# A nanobody against acyl carrier protein, variant by variant

The target was acyl carrier protein: MSIDSTAPTPAPGPASDGFTLDDYVRFVNDEIGMPLAPEQVAADFDELPDWDSLYLLKLVTALEPAIGRKVPVGKVLEARSLKEIYELAVTG

The starting nanobody, numbered sequentially along its chain, was: QLQLVESGGGLVQAGGSLRLSCTASGSTSIMGWFRQGPGKEREFVAVISRREGSTYYVDSVKGRFTISRDNAKNTLYLQMNSLKSEDTAVYYCAAIREGGSRLFYWGKGTRVTVSS

This is the structural model for those sequences.
């Protein structure tokens, strides 16, 4: 195995590494209440039977305090997948 | 397809008020307002959900603008108070159709000009 296994899941410490994609999937399930499997995060919204634009507004409202920055809501509203929203939120 | 028709734009003095309306041809899960000022990109203004009535505003309009909707009439409103010259823009209604594909539908826009 060529992959170094000394880097497990981020260590539990006082400082966070940031808001990861795994954190986001958990956040969507737990805080927004939308069922989401990790493999669905990149799926086009038309392929997500549980996706409701109501979840979009909940997500935007709750995501800003979770990541400590403004979310570019105009771009987020035009996103085609939950992964696009995550990327806009953490880079914007 | 969903059709969106805006109205209520016009010329107003700074400090004044205007109320914009947008009528949708069908039910929407989310509706909102965007605007495009001279020489600028289109920017988000406010959005409201149908079920919860939850709202979200860009910081520059908080406390001055109020978004609301009348679900029975498929109509979105934007009450704009304490207008400033920087609010001058073409205001666009946007919506996501209820139960359909997740595409934003856009209106043609209504012009708001705020003079000093």
């Amino acid at each position: 195995m060529s992959i170094d296994s000394t880097a497990p899941t981020p260590a539990p410490g006082p400082a966070s590494d940031g808001f990861t994609l795994d954190d986001y999937v958990r956040f969507v399930n737990d805080e927004i209440g939308m069922p989401l499997a990790p493999e669905q995060v990149a799926a086009d919204f038309d392929e997500l039977p549980d996706w409701d634009s109501l979840y979009l507004l909940k997500l935007v409202t709750a995501l800003e305090p979770a990541i400590g920055r403004k979310v570019p809501v105009g771009k987020v509203l035009e996103a085609r997948s939950l992964k696009e929203i995550y990327e806009l939120a953490v880079t914007g | 397809q969903l059709q969106l028709v805006e109205s209520g734009g016009g010329l107003v003095q700074a400090g004044g008020s205007l109320r914009l309306s947008c009528t949708a041809s069908g039910s929407t899960s989310i509706m909102g307002w965007f605007r495009q000022g001279p020489g600028k990109e289109r920017e988000f203004v406010a959005v409201i959900s149908r079920r919860e009535g939850s709202t979200y505003y860009v910081d520059s309009v908080k406390g001055r603008f109020t978004i609301s909707r009348d679900n029975a009439k498929n109509t979105l409103y934007l009450q704009m108070n304490s207008l400033k010259s920087e609010d001058t823009a073409v205001y666009y209604c946007a919506a996501i159709r209820e139960g359909g594909s997740r595409l934003f539908y856009w209106g043609k826009g209504t012009r708001v000009t705020v003079s000093s």

Every structure and binding outcome here came from computational prediction rather than measurement.

## Around the target's L54 and L57

Let's begin with S49D. The starting binder had no reliable placement on the target, so S49 had no contacts to speak of. With this mutation, predicted binding improved, and the variant became the parent. D49 lay against the target's L57. An aspartate is no natural partner for a leucine, so that contact hardly explained the gain.

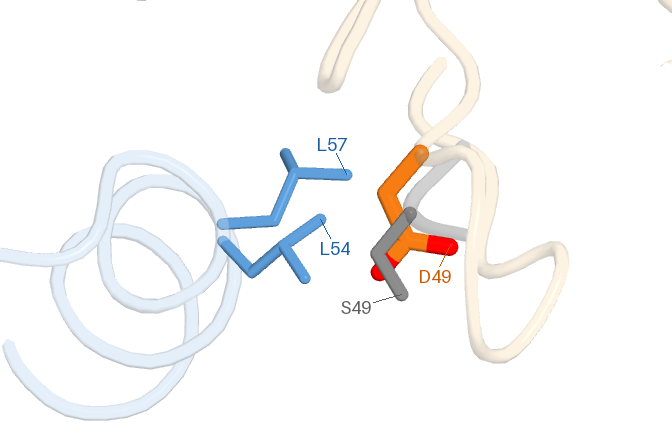
S49D, with the old side chain in gray, the new one in orange, and target residues L54 and L57 in blue. Each close-up shows one of several predicted models, with close polar atoms joined by dashes; the description keeps to bonds found in a majority of the models.

Next came S29H/V47L. The binder's S29 had hydrogen-bonded to target S53 and touched L54, while its V47 sat against target L57 and L77. The prediction was for weaker binding than the parent's, and the pair was dropped. The variant could not be placed with confidence. Either larger side chain may have crowded the interface.

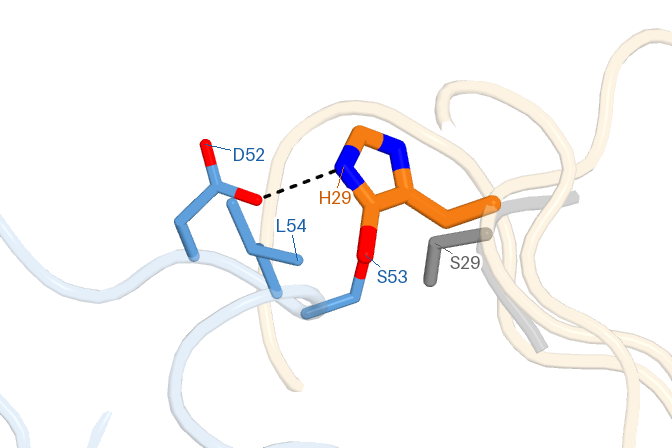
S29H beside target residues D52, S53 and L54.

E52D shortened a binder glutamate that had no consistent partner. Following this mutation, modelled binding was enhanced, and it was carried forward. The new aspartate rested on target Y55. Next door, binder R51 traded packing on target L54 for packing on Y55, and hydrogen-bonded to the target backbone at D52 and L54. Binder S29 and D49 lost their leucine contacts. The shorter acid perhaps let its loop settle differently.

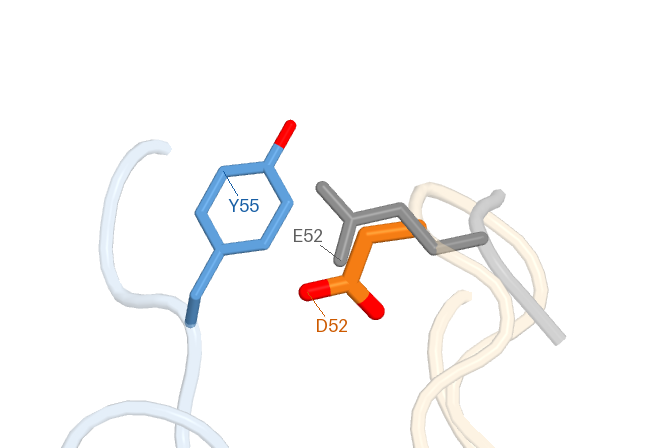
E52D beside target residue Y55.

S54D put a charge where the binder's serine had leaned on target L57. In the prediction, it appeared to compromise binding severely, so the parent stayed. No dependable pose emerged. A carboxylate beside a leucine may have been costly, at least as this parent sat on the target.

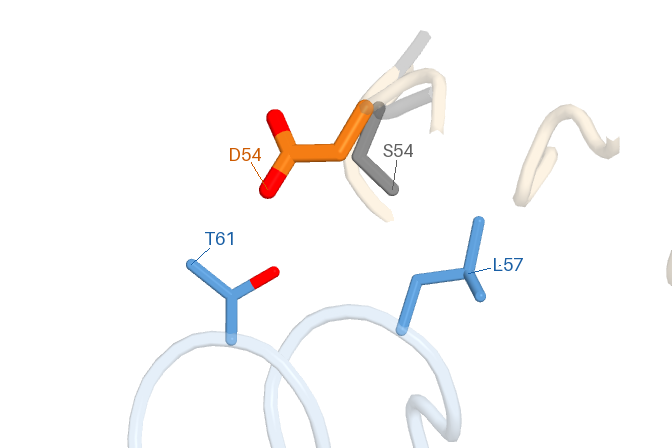
S54D laid onto the earlier design's pose, with target residues L57 and T61.

## The target's L77 to R80, and across to S53

Now consider R102H/F104S. Binder R102 had touched target F45 and W51 and made backbone-mediated hydrogen bonds with D46, L77, A79 and R80, but its positive charge lay near that of R80. Binder F104 had covered target L77 and E78. With both mutations, computed binding improved, giving a new parent.

The pose shifted. H102 lay against target R80, S104 had no lasting contact, and binder S29 hydrogen-bonded to target S53. Binder R51 exchanged its bonds to the target backbone for a salt bridge with target D52 and packing on L54. Relief of charge repulsion was one plausible reason, though neither mutation was tested alone.

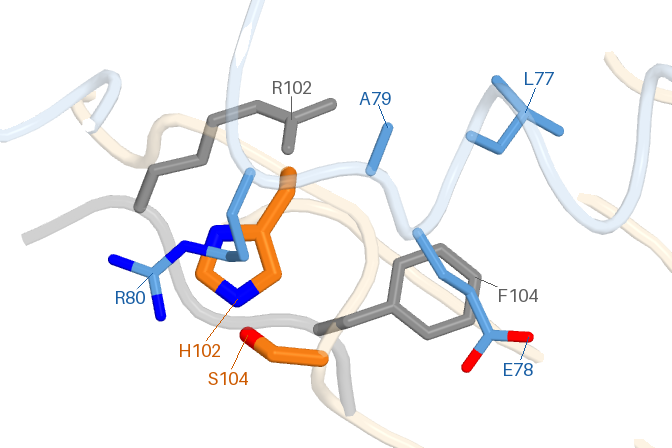
R102H/F104S, with the old binder laid onto the new pose, near target residues L77, E78, A79 and R80.

L103F changed a binder leucine that had nestled against target L77 and E78, its backbone hydrogen-bonded to that of L77. Here predicted binding suffered badly, and the leucine stayed. F103 still touched target L77 but lost E78 and the backbone bond, while binder F34, V47 and Y56 each lost packing. The bulkier ring probably held the backbones apart.

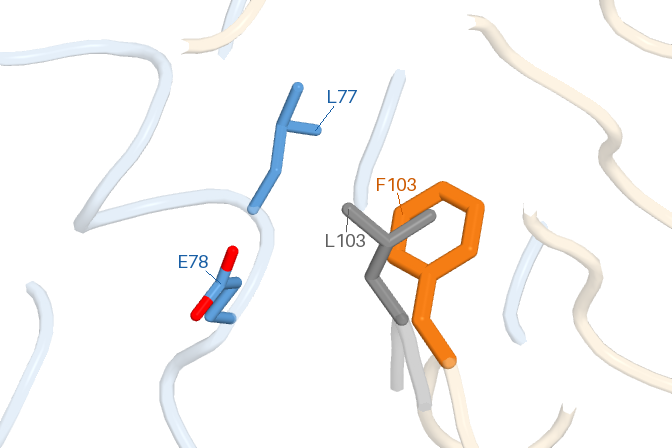
L103F beside target residues L77 and E78.

S29D/S54D replaced two binder serines: S29 had hydrogen-bonded to target S53, and S54 by now only grazed target L57. The prediction was for far stronger binding, and this became the parent. D29 merely brushed target S53, as D54 did target L57 and K58, but binder D52 gained a salt bridge to target K58. The benefit may therefore have been indirect. S54D had fared very poorly alone, so the accompanying mutation or the shifted pose presumably changed its effect or outweighed it.

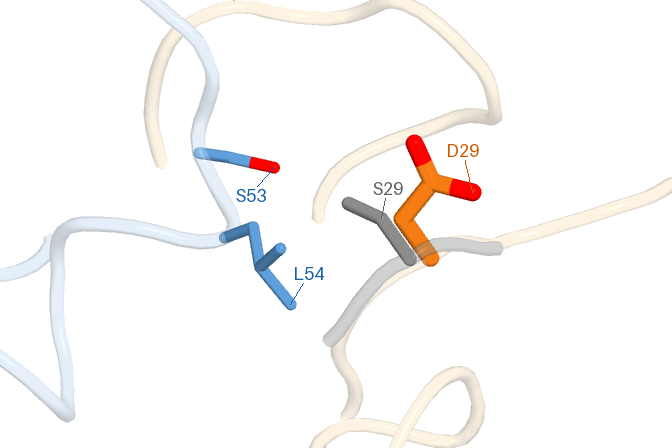
S29D beside target residues S53 and L54.

D29S/H102R restored two starting residues, where D29 had skimmed target S53 and H102 had rested on target R80. Following these reversions, modelled binding was greatly reduced, and neither was kept. S29 regained its hydrogen bond to target S53, and R102 formed salt bridges with target D44 and D46. However, R102 again lay near the positive target R80, and binder R51 lost its hydrogen bond to target S53. Those costs may have outweighed the attractive new contacts.

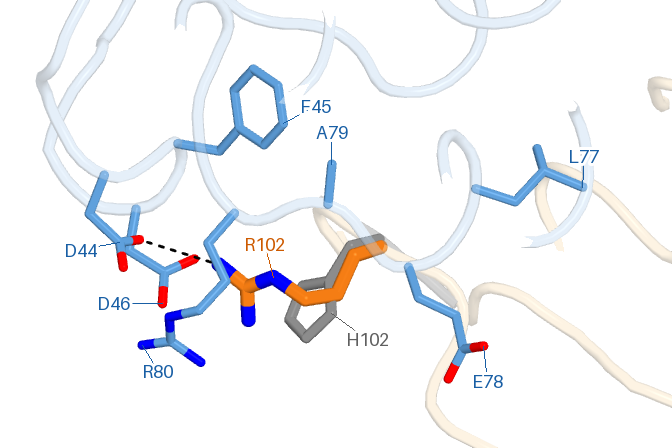
H102R among target residues D44 to D46 and L77 to R80.

L103H put a polar ring in place of the leucine that contacted target L77 and E78. By the prediction, it appeared to weaken binding sharply, and the parent stood. There was no trustworthy pose to inspect, but histidine was probably a poor substitute for a flexible hydrocarbon against the target's leucine.

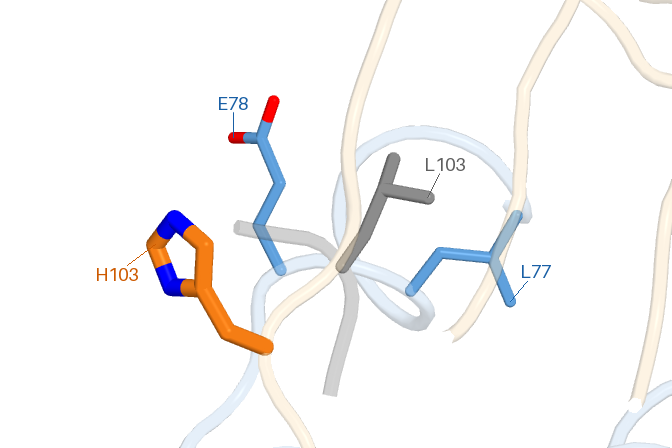
L103H beside target residues L77 and E78.

## The target's D52 to K58, and nearby L77

D49V exchanged an aspartate that only lightly touched target S53, L54 and L57 for a hydrophobic residue. With valine there, computed binding weakened greatly, so D49 was retained. V49 did pack against target L54 and L57, as you might expect. But binder D52 lost its salt bridge to target K58, and binder R51 and I30 lost their contacts with target S53. The added packing seemed to come at the expense of the neighbouring polar network.

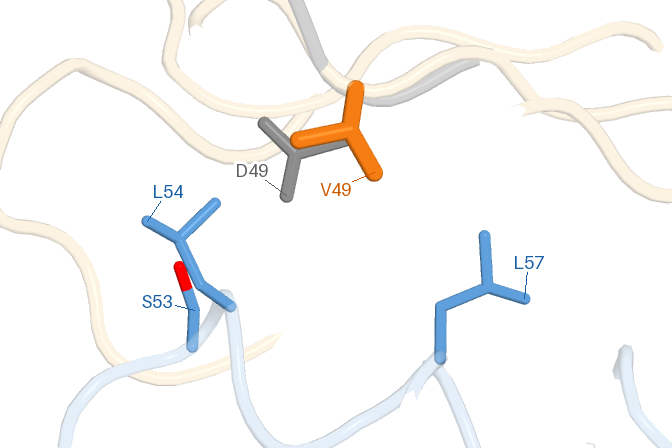
D49V beside target residues S53, L54 and L57.

L103K brought a positive charge to the position where leucine had lain on target L77 and E78. In this case predicted binding suffered heavily, and the variant was set aside. No convincing placement was found. Although the target's E78 offered an opposite charge, the position apparently depended more on a nonpolar fit against L77.

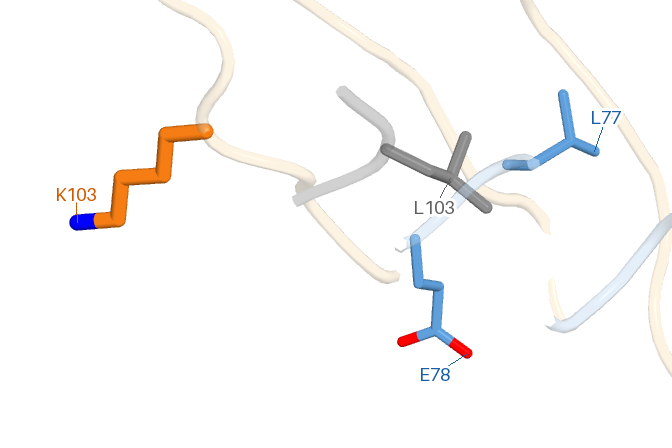
L103K laid onto the earlier design's pose, with target residues L77 and E78.

R51K/D52L altered adjacent binder residues. R51 had formed a salt bridge with target D52, hydrogen-bonded to S53 and touched L54, while the binder's own D52 paired with target K58. The predicted verdict was weaker binding, leaving the parent in place. K51 kept only the contact with target L54, and L52 found no regular partner. Binder D29 also ended up near the like charge of target D52. The lost charge pairing was a likely cause.

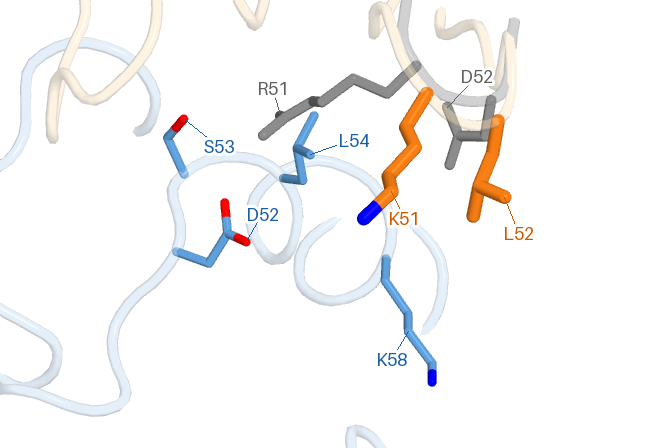
R51K/D52L beside target residues D52, S53, L54 and K58.

D52E/H102R lengthened the binder acid that paired with target K58 and replaced the histidine on target R80. Following this change, modelled binding was reduced, and it was not adopted. E52 made no stable contact, and binder R51 lost its hold on target D52, S53 and L54. R102 again bridged to target D44 and D46 while lying close to R80. Those bridges seemingly could not repay the losses.

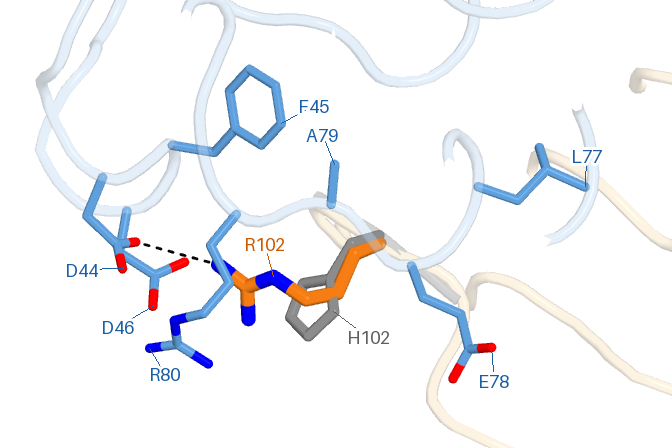
H102R with target residues D44 to D46 and L77 to R80.

R51L changed only the arginine that engaged target D52, S53 and L54. As computed, it appeared to compromise binding, so R51 stayed. Leucine preserved the packing on target L54 but could make neither polar interaction, and binder D52 lost target K58 as well. This suggested that arginine's charged head both gripped the target and helped position its neighbour.

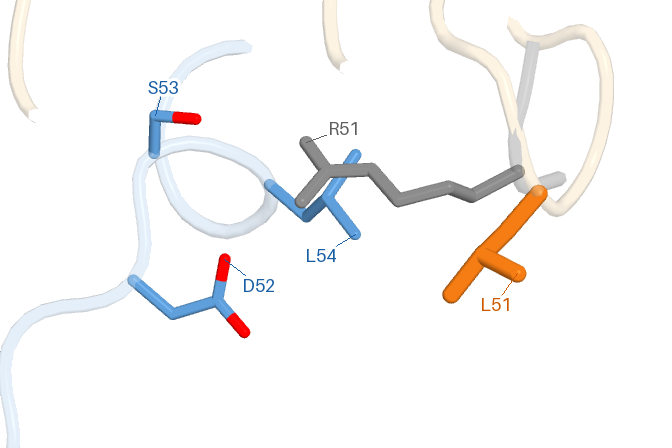
R51L beside target residues D52, S53 and L54.

## From the target's V60 and E64 to R80

D49V/Y56V paired the valine at position 49, where aspartate had skimmed target S53, L54 and L57, with a smaller residue at 56. Binder Y56 had lain across target V60, E64 and V73, hydrogen-bonding to E64. With both valines, predicted binding weakened greatly, and the parent was kept. V49 contacted target L54 and L57, V56 reached only L57, and the bonds from binder R51 to target S53 and binder D52 to target K58 vanished again. Since D49V alone had been very damaging, the share owed to Y56V was unclear.

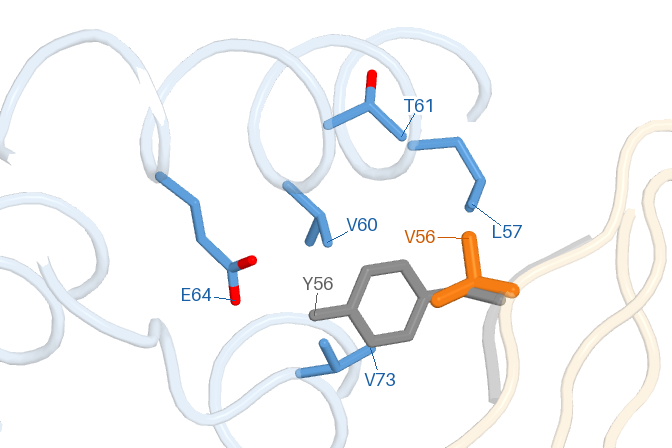
Y56V among target residues L57, V60, T61, E64 and V73.

Y56M swapped that same tyrosine, on target V60, E64 and V73, for a long, flexible side chain. On this occasion predicted binding was essentially unaffected, and the parent kept Y56. Methionine gave up target E64 but spread over L57, V60, T61 and V73. Broad packing could apparently stand in for the ring and its hydrogen bond.

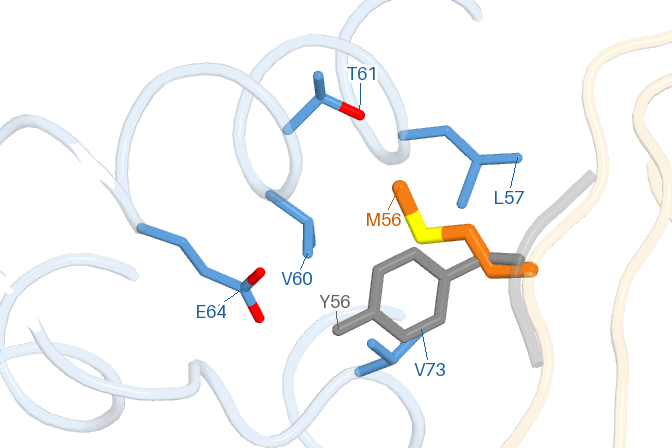
Y56M among target residues L57, V60, T61, E64 and V73.

V47L/L103W enlarged two binder residues that shared target L77, with V47 also touching target L57 and L103 touching target E78. The prediction was for much weaker binding, and both mutations were discarded. The variant had no reliable pose. Crowding around target L77 seemed likely, though the blame could not be divided.

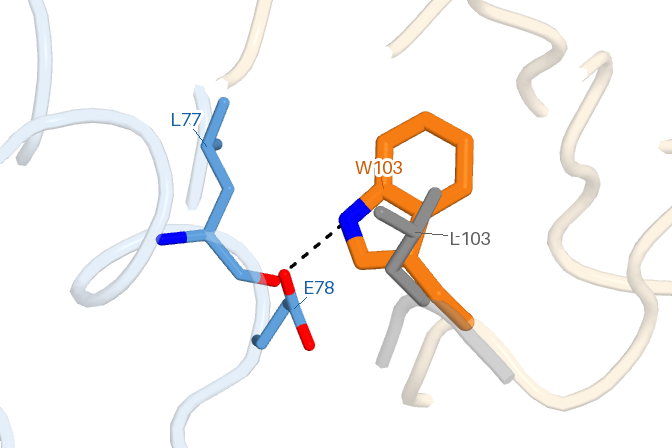
L103W beside target residues L77 and E78.

D54I/H102M introduced hydrophobic residues where D54 had brushed target L57 and K58 and H102 had leaned on target R80. Following these mutations, computed binding was sharply reduced, and the parent remained. I54 packed against target L57 and K58, and M102 touched target E78 instead of R80. Binder D52 lost its bridge to target K58, and binder R51 its hydrogen bond to target S53. Once more, nonpolar contacts may have displaced more useful polar ones.

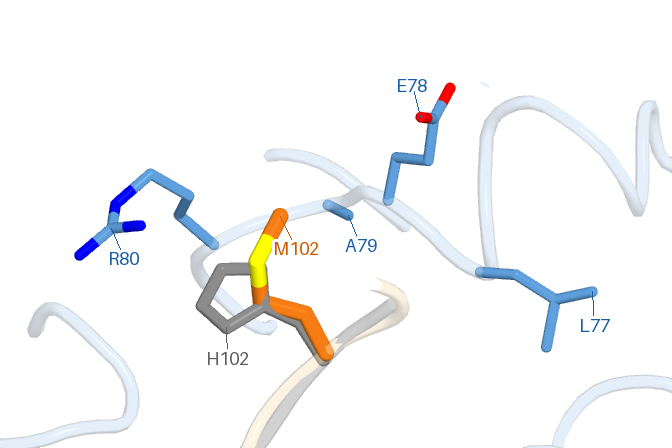
H102M beside target residues L77, E78, A79 and R80.

## The interface as a whole

The best design overall carried S29D/S49D/E52D/S54D/R102H/F104S. It had a confidently modelled interface and was predicted to bind far better than the starting nanobody.

Its sequence was: QLQLVESGGGLVQAGGSLRLSCTASGSTDIMGWFRQGPGKEREFVAVIDRRDGDTYYVDSVKGRFTISRDNAKNTLYLQMNSLKSEDTAVYYCAAIREGGSHLSYWGKGTRVTVSS

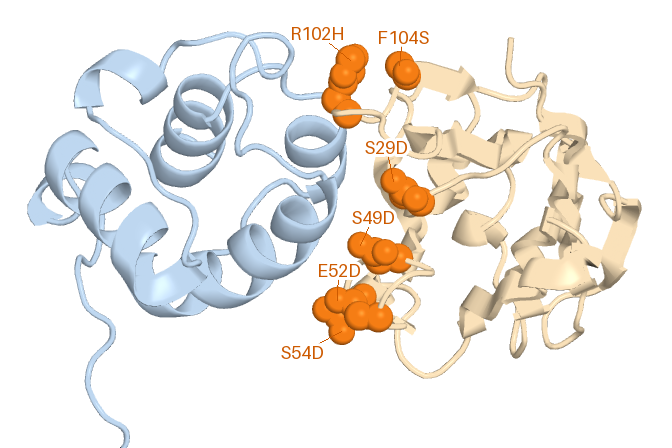
The whole final complex, with the target in pale blue, the binder in pale orange, and side chains that differ from the start as orange spheres.

So what did this target want? First, the predictions favored a closely fitted hydrophobic patch, with binder F44, V47 and L103 gathered on target L77. Position 103 did best as leucine, bonded backbone to backbone with that residue. Binder position 56 accepted tyrosine or methionine, both able to reach target V60 and V73.

Second, they favored a polar network: arginine at binder 51 for target D52 and S53, and aspartate at binder 52 for target K58. Aspartate was also preferred at binder 49, despite little direct contact. The binder's D29 and D54 were favored as a pair, as were H102 and S104. Binder D59 paired with target K70, and binder S101 bonded to target D46 and W51, though neither was varied.

Finally, the predictions argued against rings or charge at binder 103, and against combinations that enlarged binder 47 or returned arginine to 102, beside target R80. They also disfavored variants with hydrophobic replacements at binder 49, 51, 52 or 54, all of which lost the polar links to the target's S53 and K58.